Researcher: The target is UPF0201 protein GKC02_04435, from Archaea.

Target sequence: MPQVTVRVSCFPTEDPEKVKQAILNIFPGSAFEKGETGYFAKTTSLERFKEVLRDLRILDTARTRLLKGREGNRTAFALNKQVAYVGKVSFVEERLALGSIDVVIDDVELGAVIDDIAPKTVDGEIP

Starting minibinder: MLEMKSIVKAKKLKNGKFLVYILVKIYDEDDENDYTFGMGPNGKEISKEELKELIEDLKEEFGEPEFIEDEDEDSEELKEFFKKIIQ

Computed backbone of the complex, before any changes:
Amino acid sequence: MPQVTVRVSCFPTEDPEKVKQAILNIFPGSAFEKGETGYFAKTTSLERFKEVLRDLRILDTARTRLLKGREGNRTAFALNKQVAYVGKVSFVEERLALGSIDVVIDDVELGAVIDDIAPKTVDGEIP
Amino acid sequence: MLEMKSIVKAKKLKNGKFLVYILVKIYDEDDENDYTFGMGPNGKEISKEELKELIEDLKEEFGEPEFIEDEDEDSEELKEFFKKIIQ
């Protein structure tokens, strides 16, 4: 099973419940733990994340980002907090003023996990 | 798609710092809904220099911030301050 670890900053002026909801919109069922400047969350489910990527038709972008962040059996990437709050996904590469949602996926068969999340497409279609 | 706009409310404190609230308004064109992110129960006390840096960061990410007028005695001064650092 994939191990999904999420880290999110909670800026002092942000509503903590909305920050947590942003994560739950993409990774429902996550278990939260309070950190020093935000929250950590853990789940083993990628089903909602996969659904959102397909609904938004951004599989090519997602695949590129999952592969770019890969080191062995682990990949790391970041998502926009505000976009996640409305139930969507936007990948970020640069530092954001209010921080980001930082995601790490660990699996001994990570290649297969990445293929399941964001399969290769041909002319915008999954073969 | 999503349109985002930052909004800053700031009150100058007697100690020379600012009590600042930040929110992001999100308009989702797909379902024509408005969302508000970042408006928590607390403001943050920051220095004038920190506020200037924050405004520049928000400008890069969301475009020119919108300022909500504080109705206490320092509102006009804050408007001038934000004009200087934004322009």

Modeller: All structures and effects described here come from computation, not experiment.

Researcher: What does Asp31→Arg do? This binder loop residue has no lasting contact with the target.

Modeller: It is predicted to diminish binding, and the variant's placement is uncertain. Reversing the charge might disturb the acidic loop, but no lost contact explains the result.

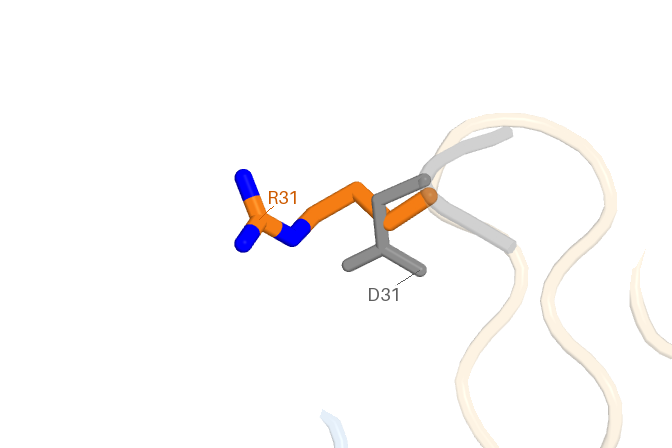
Asp31→Arg, with the old side chain gray and the new one orange; target residues, blue in these close-ups, are too distant to appear. In every panel, a dashed line is a polar contact in that particular model; the text counts only contacts that most of the models share.

Researcher: And Leu54→Phe, at a binder helix position that also lacks steady target contact?

Modeller: Predicted binding is essentially unchanged, so the template, our best design so far, stays. The ring reaches the target's Ala97 and Leu98, and binder Leu2 meets target Lys88, without evident benefit.

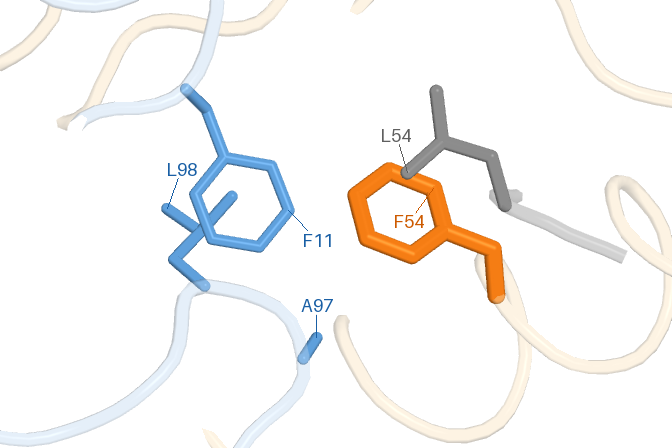
Leu54→Phe beside target Phe11, Ala97 and Leu98.

Researcher: Binder Ile26, in the second strand, rests against the target's Gln82 and Val86. What about Ile26→Glu?

Modeller: That is predicted to be severely damaging, with no reliable binding arrangement. Burying a carboxylate against valine probably costs hydration without supplying a compensating charge.

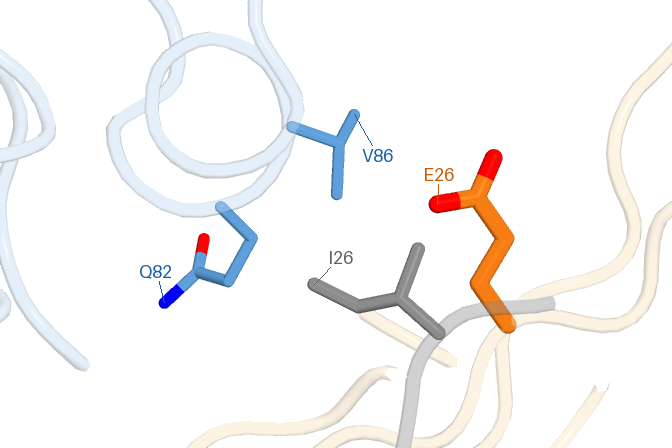
Ile26→Glu overlaid on the template's pose, with target Gln82 and Val86.

Researcher: Suppose Gly40→Ala comes with Leu54→His. The loop glycine shares a backbone hydrogen bond with target Thr13, while the leucine has no steady partner.

Modeller: Predicted binding falls sharply, and the complex cannot be placed with confidence. Alanine may restrict the loop, or histidine may upset the helix's packing; their effects cannot be separated.

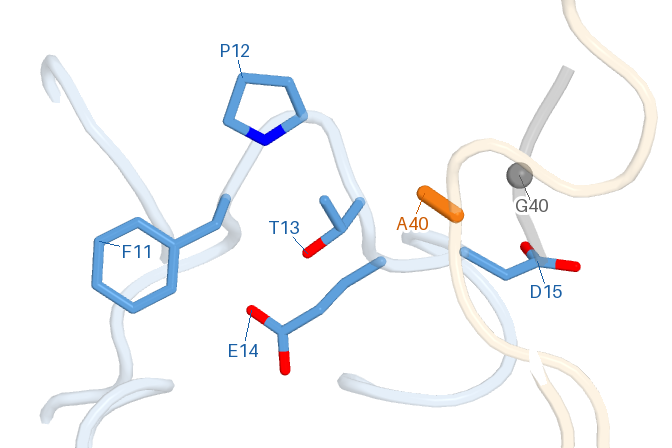
Gly40→Ala beside the target stretch from Phe11 to Asp15.

Researcher: Glu61, in the binder's helix, touches target Leu96 and hydrogen-bonds to the backbone of Ala97. How does Glu61→Asp fare?

Modeller: It is predicted to be tolerated, without displacing the template. Aspartate keeps both interactions, so a shorter acid apparently suffices. Binder Leu2 and Phe62 also pick up target Lys88 and Leu98, respectively.

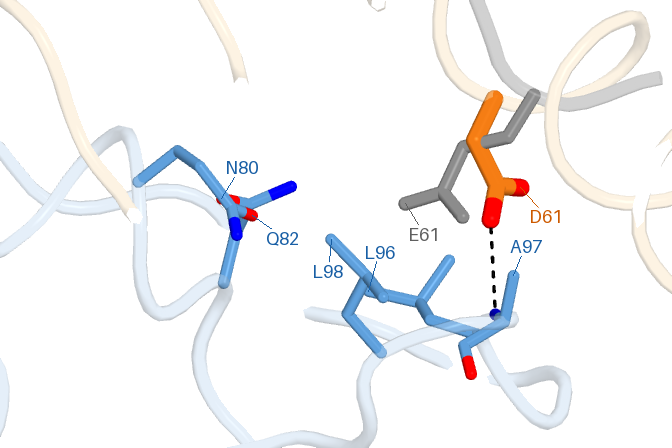
Glu61→Asp with target Gln82, Leu96, Ala97 and Leu98.

Researcher: What about Phe37→Met? This ring, on the binder's third strand, lies against target Lys18, Val19, Lys81, Gln82 and Tyr85.

Modeller: The prediction hardly moves, and the template stands. Methionine touches the same residues, suggesting that a flexible nonpolar chain can replace the ring. Binder Met39 also gains a backbone hydrogen bond with target Thr13.

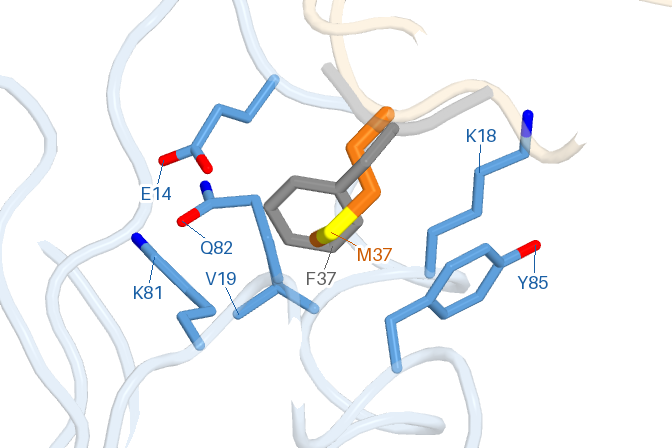
Phe37→Met among target Lys18, Val19, Lys81, Gln82 and Tyr85.

Researcher: Val20, in the binder's second strand, only grazes target Thr13. What does Val20→Leu do?

Modeller: It is predicted to boost binding, and this variant becomes the template. Leucine's contact with Thr13 is just as faint, so the interface offers no explanation. Better packing within the binder is one possibility.

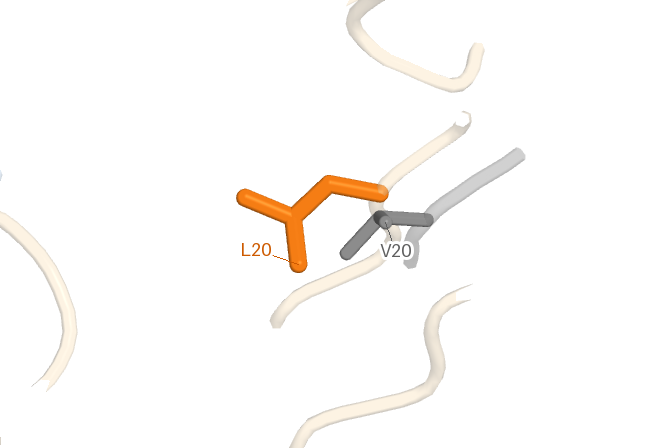
Val20→Leu, with no target residue near enough to draw.

Researcher: And Asp30→Thr, where the binder's loop forms a salt bridge with target Lys88?

Modeller: The mutation is predicted to be damaging and is dropped. Threonine holds no lasting contact, probably because its neutral hydroxyl cannot replace the attraction between opposite charges.

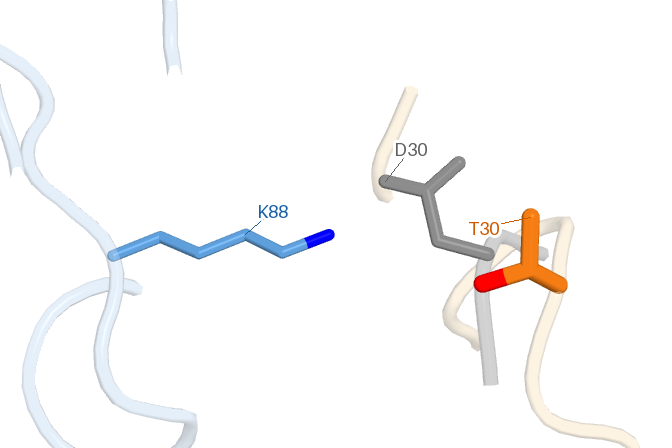
Asp30→Thr near target Lys88.

Researcher: How about Met4→Ile with Phe62→Leu? The binder's first-strand methionine touches target Gln82 and Val83, and its helical phenylalanine touches Gln82.

Modeller: Together they are predicted to diminish binding. Ile4 merely brushes Val83 and Leu62 loses steady contact, although binder Leu58 gains target Leu98. Shorter side chains probably leave Gln82 less covered, but neither mutation can be blamed alone.

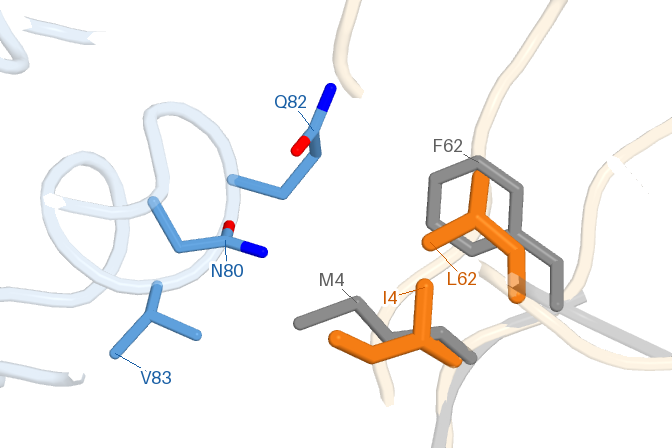
Met4→Ile and Phe62→Leu with target Asn80, Gln82 and Val83.

Researcher: Take Ile22→Thr with Asp28→Glu, both in the binder's second strand. In this template, Ile22 contacts target Leu98 and Asp28 forms a salt bridge with Lys88.

Modeller: A large loss of binding is predicted, with no trustworthy docked structure. Threonine offers less nonpolar surface, and the longer acid may misplace its charge. Either or both could be responsible.

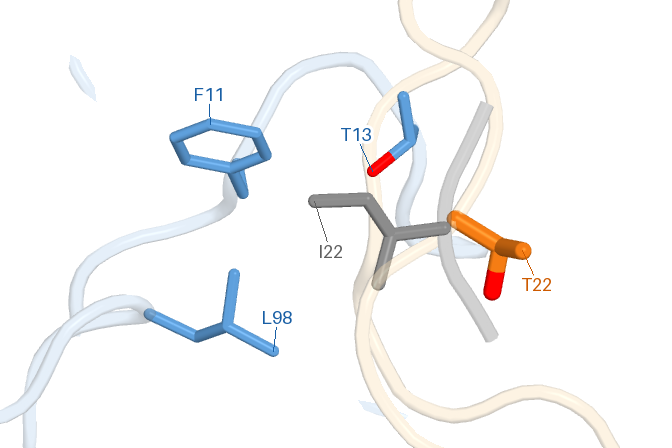
Ile22→Thr overlaid on the template's pose, with target Phe11, Thr13 and Leu98.

Researcher: Binder Phe37 now touches target Glu14 alongside its earlier neighbours. What does Phe37→Tyr give?

Modeller: It is predicted to be tolerated, and the template is unchanged. Tyrosine hydrogen-bonds to Glu14 and keeps Gln82 and Tyr85, but loses Lys18, Val19 and Lys81. The new bond may simply offset the lost packing.

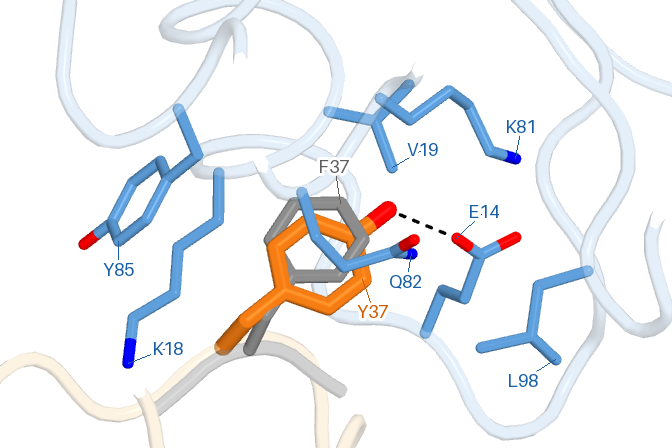
Phe37→Tyr with target Glu14, Lys18, Val19, Lys81, Gln82 and Tyr85.

Researcher: And Asp28→Tyr with Gly38→Asn? The binder's aspartate pairs with target Lys88, while its loop glycine skims Thr13, Glu14 and Asp15.

Modeller: This pair is predicted to diminish binding greatly, leaving the pose in doubt. Tyrosine removes the charge facing Lys88, and asparagine may crowd the target's loop. Their separate contributions are unknown.

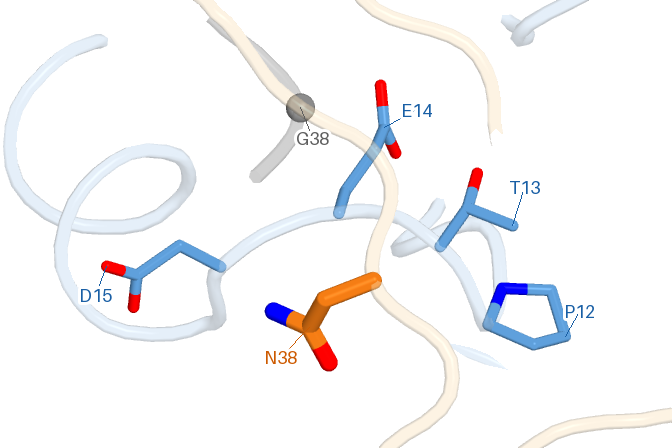
Gly38→Asn overlaid on the template's pose, with target Pro12, Thr13, Glu14 and Asp15.

Researcher: Binder Met39, in that same loop, lightly touches target Thr13 and Asp15. What about Met39→Glu?

Modeller: It is predicted to be advantageous and joins Leu20 in the template. Glutamate lies against target Lys18 and forms a salt bridge, while binder Thr36 gains a hydrogen bond to that lysine. Matching its positive charge probably explains the improvement.

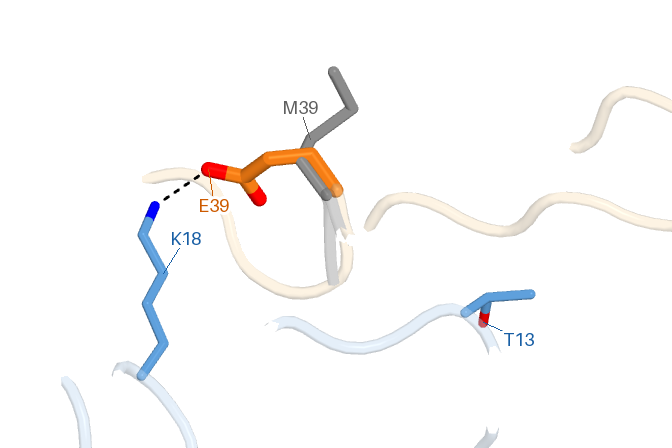
Met39→Glu with target Thr13 and Lys18.

Researcher: Leu2, on the binder's first strand, sits against target Val83, Val86 and Lys88. How does Leu2→Trp do?

Modeller: The variant is predicted to be highly damaging. Tryptophan keeps Val83 and Lys88 but trades Val86 for Ser90, and binder Phe62 gains target Leu98. The bulky ring seems to fit the valine patch less well than leucine.

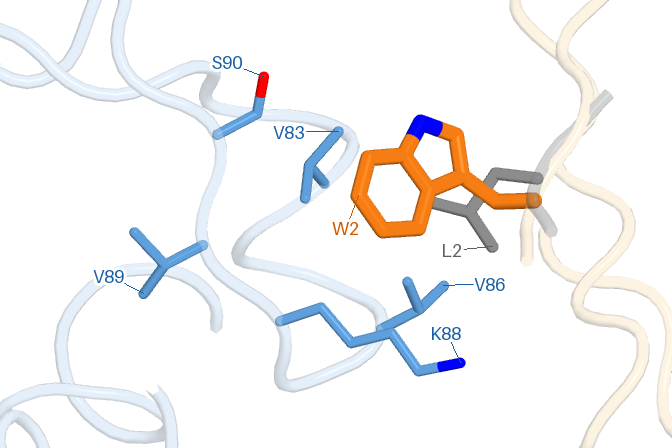
Leu2→Trp with target Val83, Val86, Lys88 and Ser90.

Researcher: What of Asn42→Arg, at a binder loop position in glancing contact with target Pro12 and Thr13?

Modeller: Binding is predicted to weaken, so asparagine stays. Arginine's contacts remain marginal, while binder Thr36 loses a hydrogen bond to target Lys18 and Phe37 loses contact with Glu14. The neighbouring strand may shift.

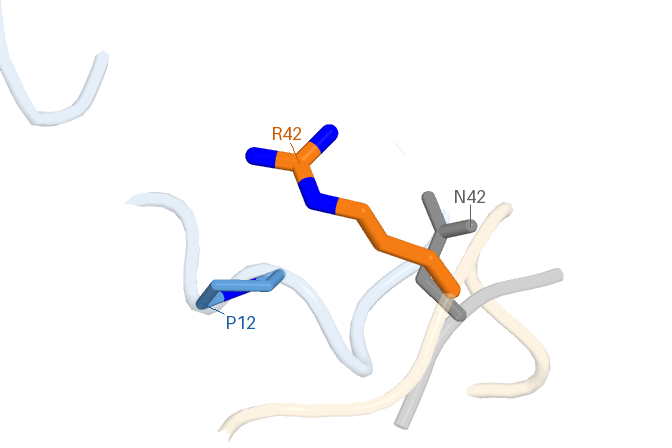
Asn42→Arg near target Pro12.

Researcher: What does Phe37→Tyr do with Glu39 present? The binder's ring still contacts target Glu14, Lys18, Val19, Lys81, Gln82 and Tyr85.

Modeller: Here it is predicted to diminish binding drastically, and no dependable pose emerges. The contacts do not explain the contrast with its earlier tolerance. Perhaps tyrosine's position conflicts with the new pairing at Lys18.

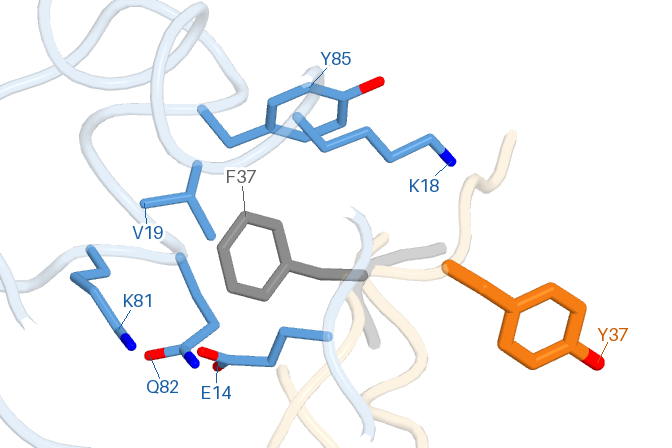
Phe37→Tyr overlaid on the template's pose, with target Glu14, Lys18, Val19, Lys81, Gln82 and Tyr85.

Researcher: And Phe37→Trp with Asn42→Lys? The binder's phenylalanine has those same neighbours, and its asparagine still skims target Pro12 and Thr13.

Modeller: The pair is predicted to boost binding and enters the template. Tryptophan keeps phenylalanine's contacts, reaches target Ala22 and hydrogen-bonds to Glu14. Binder Lys42, Gly38 and Glu39 gain backbone hydrogen bonds with target Pro12, Asp15 and Thr13, respectively, although Thr36 loses its added bond to Lys18. Fuller packing and closer loop pairing probably help, but neither mutation can take sole credit.

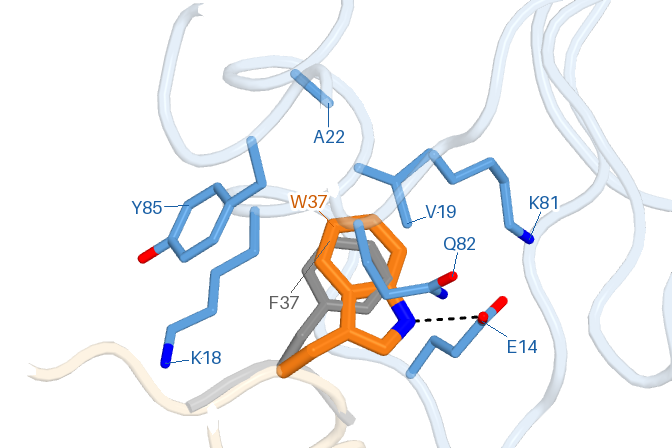
Phe37→Trp with target Glu14, Lys18, Val19, Ala22, Lys81, Gln82 and Tyr85.

Researcher: Which design comes out best overall?

Modeller: The one carrying Val20→Leu, Met39→Glu, Phe37→Trp and Asn42→Lys. It is predicted to bind far better than the start, with a confidently modelled interface.

Its sequence: MLEMKSIVKAKKLKNGKFLLYILVKIYDEDDENDYTWGEGPKGKEISKEELKELIEDLKEEFGEPEFIEDEDEDSEELKEFFKKIIQ

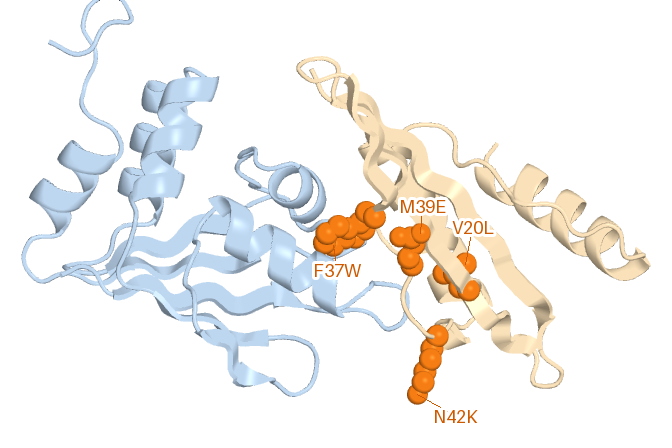
The whole complex, with the target pale blue, the binder pale orange and side chains that differ from the start as orange spheres.

Researcher: What does this target want from a binder?

Modeller: The predictions favor nonpolar cover over the target's Gln82, Val83, Tyr85 and Val86, supplied by binder Leu2, Met4, Val24, Ile26 and Tyr35. Position 37 suits a large hydrophobic side chain, with tryptophan in the best design alongside Lys42. Leucine is preferred to valine at 20, for unclear reasons.

They also favor acids facing the target's lysines: binder Asp28 and Asp30 at Lys88, and Glu39 at Lys18. The binder's loop, including Gly38 and Gly40, pairs through its backbone with target Pro12, Thr13 and Asp15. Its helix covers target Leu96 and Ala97, accepting either acid at 61.

In the binder, the predictions argue against an acid at 26, tryptophan at 2, losing the charge at 30, arginine at 31 or 42, and tyrosine at 37 alongside Glu39. Replacing Gly38, Gly40 or Asp28, or shortening Met4, Ile22 or Phe62, also looks risky, though that evidence comes only from paired mutations.